# Mutating a nanobody against the phage protein XkdF

The target is XkdF, a phage-like element PBSX protein from an uncultured Caudovirales phage. The sequence used may be a single domain of it.

Target sequence: MATRSRIGVELEGGKVISVYCHHDGYISGVGTDLMEKFPNGTDSSEVEEYIKEGDRSSVDLSYKEWRDERCPPKRRETVSLFFDGDIEEYGYLYTAEGEWLVKKSGSQVERDPVPLAYVLSGTVNI

Starting nanobody sequence: DVQLVESGGGLVQPGGSLRLSCAASESIAGINLLAWYRQGPGEQRELVAVIFSSGESYYADSVKGRFTISRDNAKNMVYLLMSNLRPEDTAVYYCNRIAHRPWGQGTQVTVSS

Backbone model:
Amino acid sequence: MATRSRIGVELEGGKVISVYCHHDGYISGVGTDLMEKFPNGTDSSEVEEYIKEGDRSSVDLSYKEWRDERCPPKRRETVSLFFDGDIEEYGYLYTAEGEWLVKKSGSQVERDPVPLAYVLSGTVNI
Amino acid sequence: DVQLVESGGGLVQPGGSLRLSCAASESIAGINLLAWYRQGPGEQRELVAVIFSSGESYYADSVKGRFTISRDNAKNMVYLLMSNLRPEDTAVYYCNRIAHRPWGQGTQVTVSS
Repeated sequence: MATRSRIGVELEGGKVISVYCHHDGYISGVGTDLMEKFPNGTDSSEVEEYIKEGDRSSVDLSYKEWRDERCPPKRRETVSLFFDGDIEEYGYLYTAEGEWLVKKSGSQVERDPVPLAYVLSGTVNI
Repeated sequence: DVQLVESGGGLVQPGGSLRLSCAASESIAGINLLAWYRQGPGEQRELVAVIFSSGESYYADSVKGRFTISRDNAKNMVYLLMSNLRPEDTAVYYCNRIAHRPWGQGTQVTVSS
């Protein structure tokens, strides 16, 4: 079944733009694919261009490519509002510091976002 | 909201040591992730170290083995012990919760002979 996520990027001034991603939102799916495509340290403008393409079926397939449909990004005023809003099951955010953060929605224990690299290494479980 | 204030920066020679402090205005016992970041001249701010409420800590490769993050929940303090300092460690150092804004003023560390 589809595991849904949101993928965002932090802009200058702390605002966030984000898109919906329909498939494979879990860590070993979207998480792995984002880190491979945009490793930590990637210029934020590259991630911003990617997010501006609109909602996605998967990390490598946009809605435009999939069904000739473009759903523009949503804006959030802050990083906190992105993570505390509707992130589907997983929220992924590329920060102005050049790293991915991830948060899983619906946990029995409320938790802050965590650096994705630590989750991918198996060091931290969410 | 919790206010975090950095201090302890200064001028130090290469190979030297310095301990940075981060004082919280409220209890940090309920805060899972606290971190130090740094921003060098003309550089992007980068994550340096993270400490979990469990006491587990993680470091950027550039500082592994030289820096130690710690937290003292009883005193509402986070520390960064920096050893074997290098000129490239010169930066403004910031303490914050992961994913939180705004940033504090930071504390300047300058490593120069």

The site combines acidic residues (Glu10, Glu97, Glu99), a hydrophobic patch (Val79, Phe83, Leu101) and a stretch near the C-terminus that includes Pro113, Val114, Pro115, Tyr118, Thr123 and Val124. The binder, a 113-residue nanobody, meets it with framework residues and its binding loops, CDR1, CDR2 and CDR3. Numbering is sequential along each chain and follows no antibody scheme.

Each candidate mutates the template, the best binder so far, and is compared with it. All structures and outcomes are computed predictions, not measurements.

## Candidate 1: tyrosine 58 to serine, alanine 99 to serine

Tyr58 in CDR2 lies against the target's Tyr118, Thr123 and Val124, and Ala99 in CDR3 against its Phe83 and Pro113.

Predicted affinity is much lower, and the binder has no reliable placement. Removing a ring and putting a hydroxyl in a nonpolar spot could each be costly.

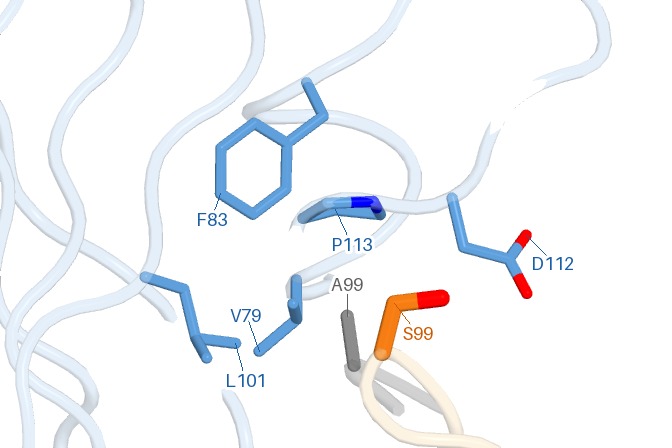
Alanine 99 to serine near the target's Phe83 and Pro113, with the old side chain gray, the new one orange and target residues blue. Here and below, any dashes link polar atoms that lie close in one sampled model; the text goes by what most predictions agree on, which may be fewer bonds.

## Candidate 2: asparagine 32 to leucine, leucine 33 to isoleucine

In CDR1, Asn32 grazes the target's Arg111 and Asp112, while Leu33 rests on its Val114.

The pair is expected to help and becomes the template. Leu32 brushes Val114, and Ile33 keeps its contact there. The binder's Phe52, Ile98 and Arg101 now reach the target's Tyr118, Pro115 and Val79, respectively, although its Leu47 leaves target Glu99. A more hydrophobic CDR1 may seat the neighboring loops better, but neither mutation can be credited alone.

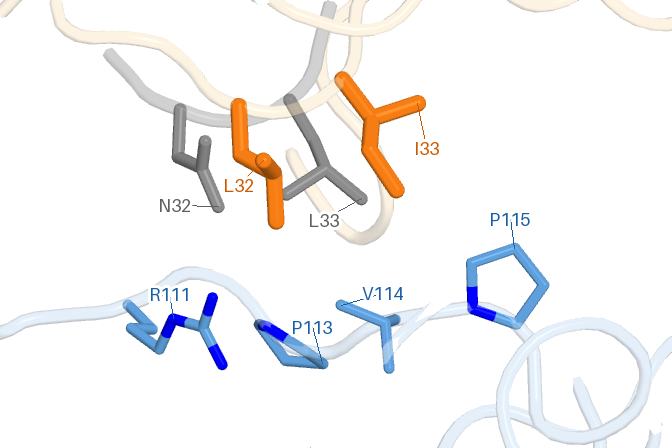
Asparagine 32 to leucine and leucine 33 to isoleucine, with the target's Arg111, Val114 and Pro115.

## Candidate 3: valine 50 to isoleucine, arginine 101 to methionine

Val50 in CDR2 touches the target's Tyr118. Arg101 in CDR3 forms salt bridges with target Glu10 and Glu97 and lies against Val79.

This candidate is expected to be a far weaker binder, and its position is uncertain. Methionine cannot pair with the glutamates, and isoleucine may crowd Tyr118.

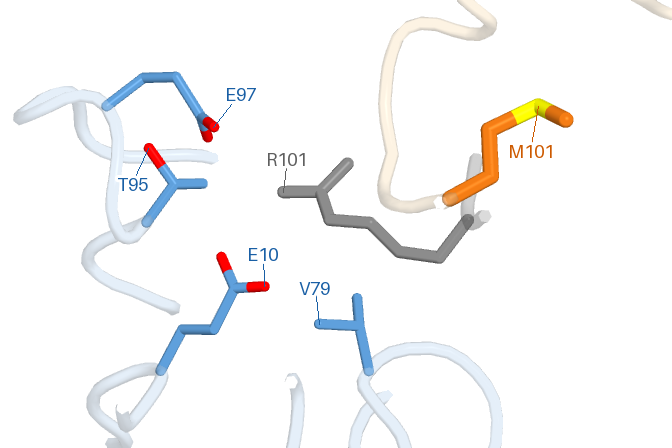
Arginine 101 to methionine, with the target's Glu10, Val79 and Glu97.

## Candidate 4: tyrosine 58 to leucine, arginine 101 to histidine

The template's Tyr58 contacts the target's Tyr118 and Thr123, and Arg101 bridges its Glu10 and Glu97.

These mutations are expected to hurt badly, and no dependable complex emerges. Histidine, shorter and mostly neutral, is probably a poor partner for the acids, while leucine lacks tyrosine's flat face.

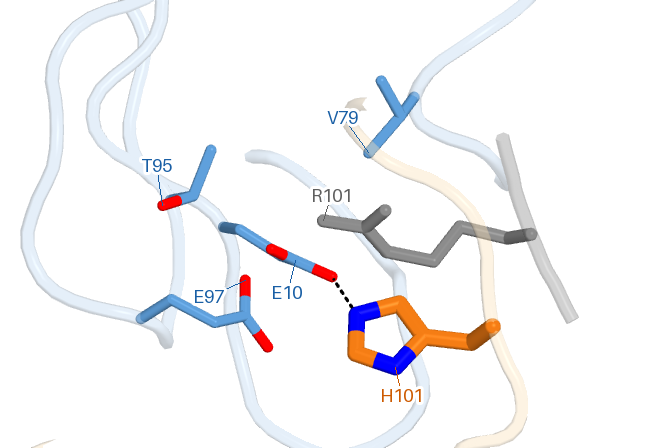
Arginine 101 to histidine beside the target's Glu10 and Glu97.

## Candidate 5: tyrosine 58 to phenylalanine, arginine 101 to lysine

Here the ring beside the target's Tyr118 and Thr123 loses its hydroxyl, and the charge facing its Glu10 and Glu97 is carried by an amine.

Predicted affinity is far lower. Phe58 keeps the ring's contacts and Lys101 the salt bridges, but Lys101 misses Val79. The binder also loses Tyr37's hydrogen bond to target Glu99, Phe52's contact with Tyr118 and Ile98's with Pro115. Even conservative mutations, it seems, can loosen the surrounding interface.

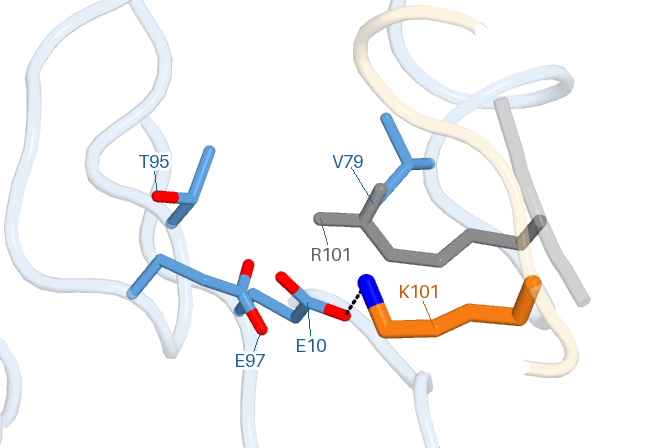
Arginine 101 to lysine, with the target's Glu10, Val79 and Glu97.

## Candidate 6: isoleucine 98 to glycine, arginine 101 to lysine

Ile98 in CDR3 sits against the target's Leu101 and Pro115, while Arg101 pairs with the glutamates.

A much weaker binder is expected, with no trustworthy orientation. Glycine removes a hydrophobic side chain and may make the loop floppy, adding to any cost of lysine.

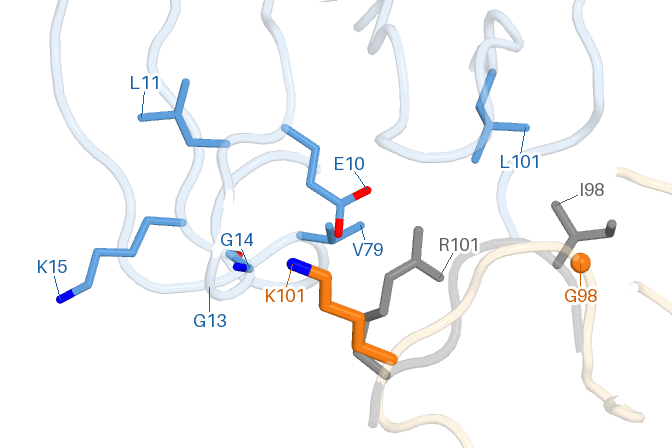
Isoleucine 98 to glycine and arginine 101 to lysine, overlaid on the template's pose near the target's Glu10, Val79 and Leu101.

## Candidate 7: isoleucine 33 to leucine, phenylalanine 52 to glutamate, tyrosine 58 to phenylalanine

Ile33 touches the target's Val114. In CDR2, Phe52 and Tyr58 share its Tyr118 and Thr123, and Phe52 also reaches Val124.

Predicted affinity falls sharply, and the docking is unresolved. A charge against this largely nonpolar surface is a plausible cause, though the other mutations may contribute.

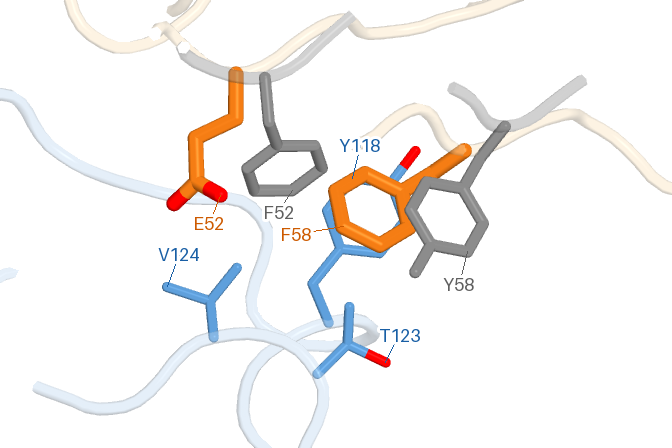
Phenylalanine 52 to glutamate and tyrosine 58 to phenylalanine, with the target's Tyr118, Thr123 and Val124.

## Candidate 8: phenylalanine 52 to tyrosine, isoleucine 98 to phenylalanine

Phe52 covers the target's Tyr118, Thr123 and Val124, and Ile98 meets its Leu101 and Pro115.

The combination is expected to hurt severely, leaving no credible binding mode. Both side chains grow, so crowding is a possible explanation.

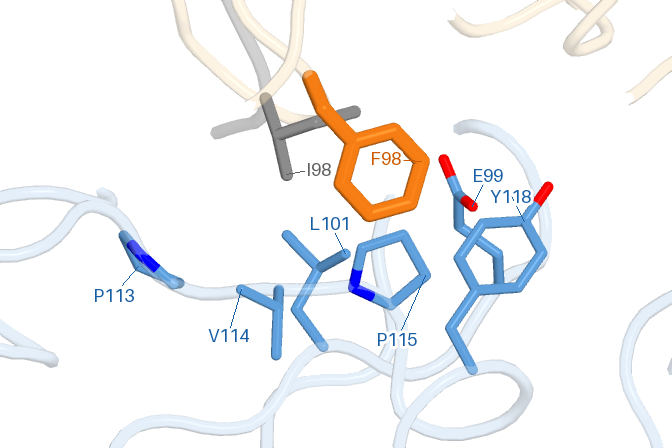
Isoleucine 98 to phenylalanine, overlaid on the template's pose near the target's Leu101 and Pro115.

## Candidate 9: isoleucine 33 to tryptophan, alanine 99 to valine, arginine 101 to isoleucine

Ile33 rests on the target's Val114, Ala99 on its Pro113, and Arg101 between its Glu10 and Glu97.

Predicted affinity is much lower, with the binder's location in doubt. Added bulk at 33 and 99 and lost charge at 101 could all contribute.

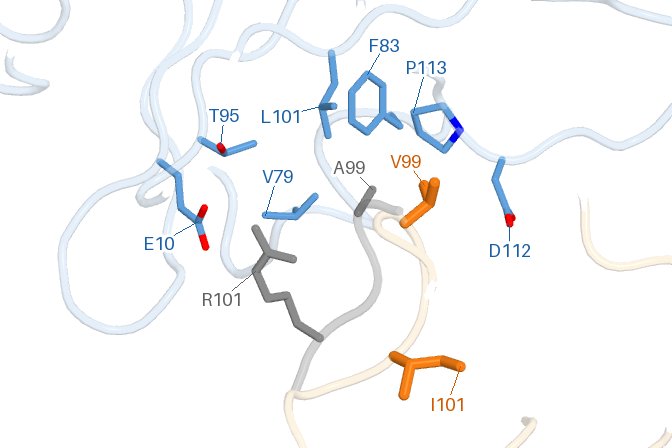
Alanine 99 to valine and arginine 101 to isoleucine, overlaid on the template's pose near the target's Glu10, Phe83 and Pro113.

## Candidate 10: leucine 32 to phenylalanine, arginine 101 to lysine

Leu32 only skims the target's Val114, whereas Arg101 engages its Glu10, Glu97 and Val79.

This candidate is expected to be a weaker binder. Phe32 leans on target Arg111, and Lys101 keeps only the Glu10 salt bridge. The binder's Leu47 gains contact with target Glu99 and its Phe52 with Val114, but Tyr37's hydrogen bond disappears. Arginine's broad guanidinium group probably spans the acids better than lysine's amine.

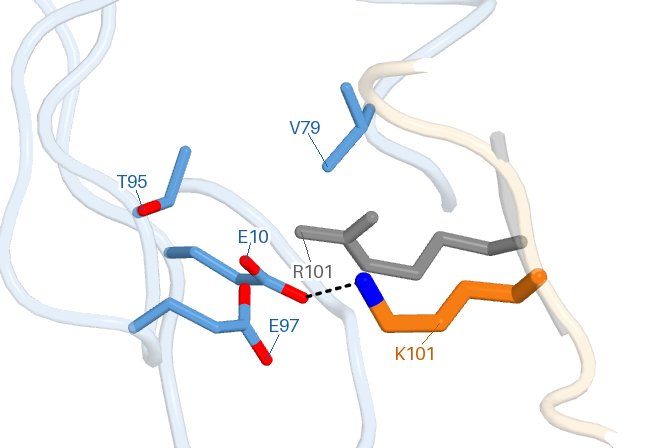
Arginine 101 to lysine beside the target's Glu10 and Glu97.

## Candidate 11: valine 50 to threonine, phenylalanine 52 to leucine, arginine 97 to phenylalanine

Val50 and Phe52 both touch the target's Tyr118, with Phe52 extending to Thr123 and Val124. The binder's Arg97, in CDR3, forms a salt bridge with target Asp112.

Predicted affinity is higher, and this becomes the template. Thr50 stays against Tyr118 and adds a hydrogen bond to it. Leu52 touches its neighbors only lightly, and Phe97 has no lasting target contact. The binder's Ile33 now reaches Tyr118, and its Ile98 reaches Val114. Threonine, a polar group in valine's shape, may explain the gain, but the mutations are not tested separately.

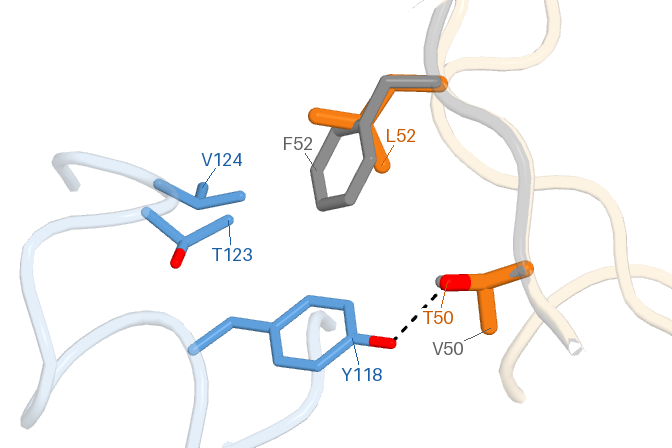
Valine 50 to threonine and phenylalanine 52 to leucine, with the target's Tyr118, Thr123 and Val124.

## Candidate 12: alanine 99 to isoleucine, arginine 101 to threonine

Ala99 nestles against the target's Phe83 and Pro113, and Arg101 still bridges Glu10 and Glu97.

The mutations are expected to hurt greatly, and the complex cannot be modelled with confidence. Isoleucine may overfill alanine's space, while threonine has neither arginine's reach nor its charge.

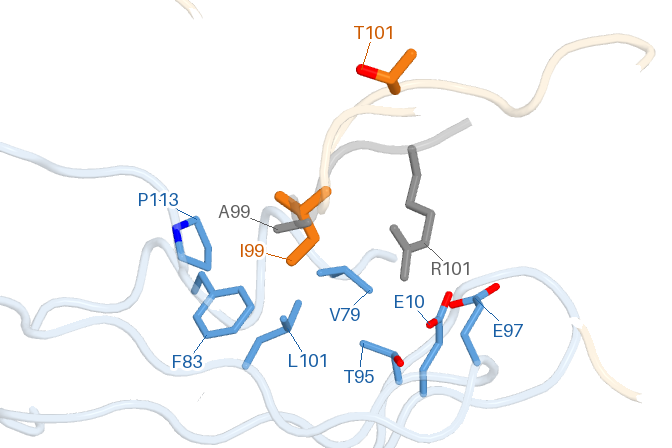
Alanine 99 to isoleucine and arginine 101 to threonine, with the target's Glu10, Phe83, Glu97 and Pro113.

## Candidate 13: alanine 29 to serine, isoleucine 33 to leucine

In CDR1, Ala29 makes no consistent target contact, while Ile33 meets the target's Val114, Pro115 and Tyr118.

Predicted affinity is lower. Ser29 also stays clear of the target and Leu33 keeps the same partners, so the contacts do not explain the loss. A preference for isoleucine's branching would fit candidate 2 as well.

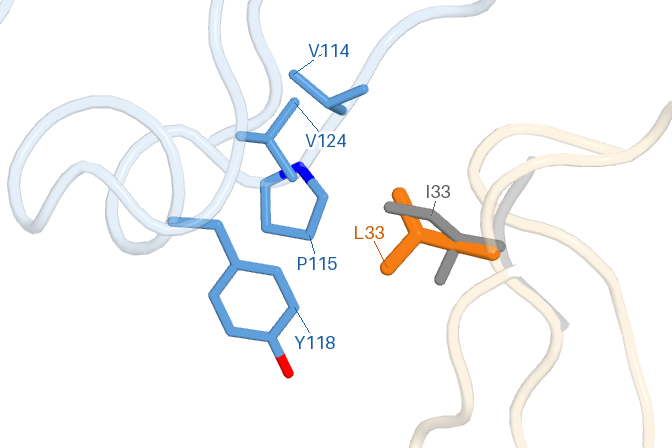
Isoleucine 33 to leucine, with the target's Val114, Pro115 and Tyr118.

## Candidate 14: threonine 50 to alanine, alanine 99 to lysine

Thr50 hydrogen-bonds to the target's Tyr118, and Ala99 adjoins its Phe83 and Pro113.

The result is expected to be a far weaker binder, without a settled position. Ala50 cannot supply the side-chain hydrogen bond, and a long, charged lysine probably suits the nonpolar recess poorly.

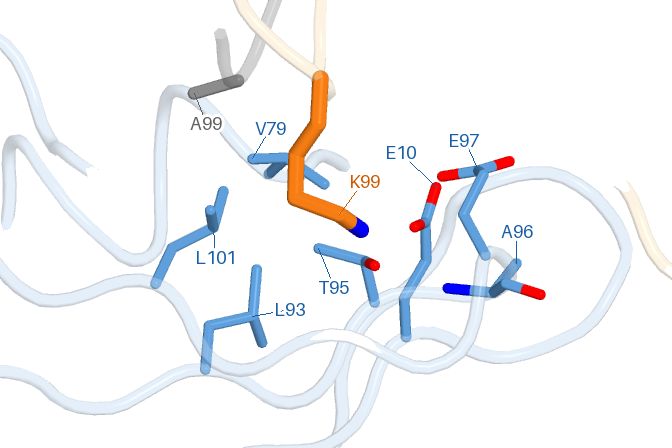
Alanine 99 to lysine, overlaid on the template's pose near the target's Val79, Glu97 and Leu101.

## Candidate 15: leucine 32 to isoleucine, threonine 50 to glutamine

Leu32 brushes the target's Val114, and Thr50 bonds to and lies against its Tyr118.

Predicted affinity is far lower. Gln50 retains the Tyr118 interactions and adds a hydrogen bond to target Glu99, yet Ile32 has no stable contact. The binder's Ile33 leaves Val114, and its Gln44 no longer lies against target Glu97. The extra bond may come at the expense of overall fit.

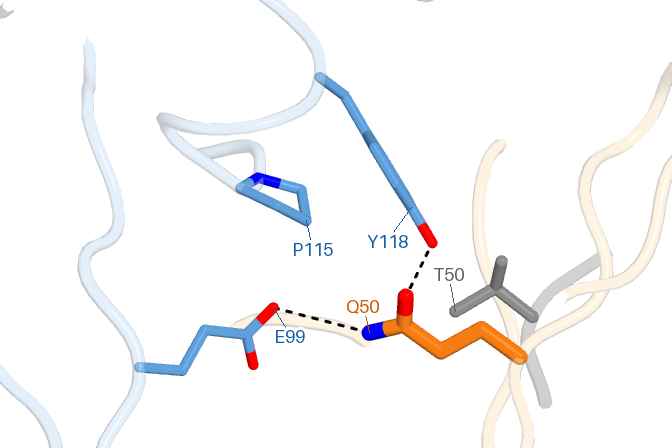
Threonine 50 to glutamine, with the target's Glu99, Pro115 and Tyr118.

## Candidate 16: tyrosine 58 to tryptophan, alanine 99 to valine

Tyr58 rests on the target's Thr123, and Ala99 on its Phe83 and Pro113.

This pair is expected to hurt considerably. Trp58 contacts Tyr118 instead, and Val99 trades Phe83 for Val79. The binder's Leu52 gains Val124, but its Ile98 loses Val114 and Pro115, and its Arg101 loses Val79. Extra bulk may push CDR3 out of place.

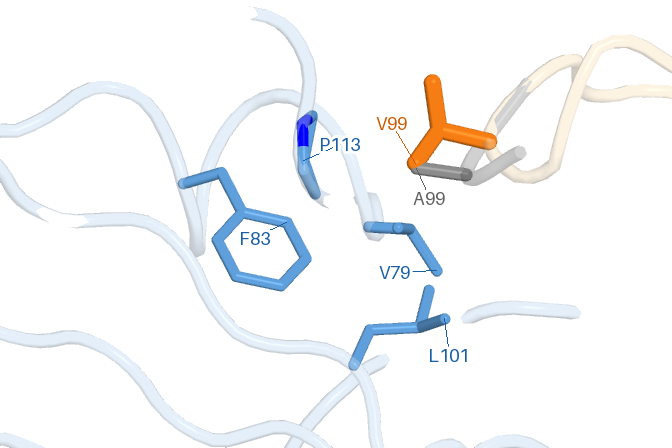
Alanine 99 to valine, with the target's Val79, Phe83 and Pro113.

## What the predictions favor

The best design is candidate 11, which carries Leu32, Ile33, Thr50, Leu52 and Phe97. Its predicted affinity is much higher than the starting nanobody's, and its modelled interface is moderately confident.

Final sequence: DVQLVESGGGLVQPGGSLRLSCAASESIAGILILAWYRQGPGEQRELVATILSSGESYYADSVKGRFTISRDNAKNMVYLLMSNLRPEDTAVYYCNFIAHRPWGQGTQVTVSS

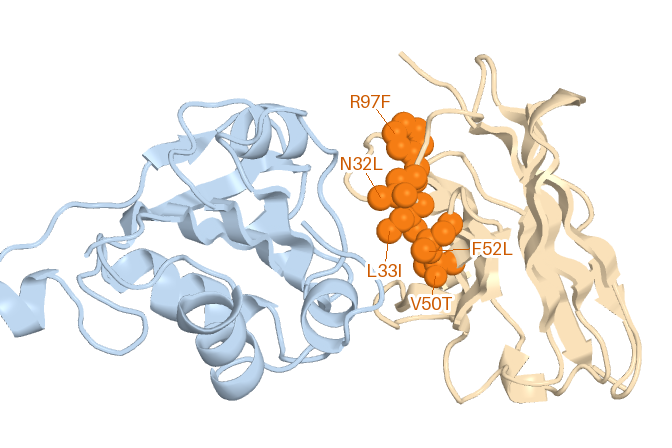
The final complex, with the target pale blue, the binder pale orange and side chains that differ from the start as orange spheres.

Because mutations always come in groups, these preferences are inferences. In CDR3, the predictions favor arginine at 101 for the target's Glu10 and Glu97, a small nonpolar alanine at 99 for Phe83 and Pro113, and isoleucine at 98 for Leu101, Val114 and Pro115. The binder's Arg97 salt bridge appears dispensable.

Around the target's Val114 and Tyr118, they favor leucine at 32, isoleucine at 33 and a compact hydrogen-bonding threonine at 50. Leucine is accommodated at 52, and tyrosine is preferred at 58 beside target Thr123. The untested framework residues Tyr37, Gln44, Arg45 and Trp103 surround target Glu97, with Arg45 supplying a salt bridge and Tyr37 a hydrogen bond to target Glu99.

The changes to avoid are charge at 52 or 99, extra bulk at 33, 50, 98 or 99, and replacement of Tyr58 or Arg101, even with a close chemical relative.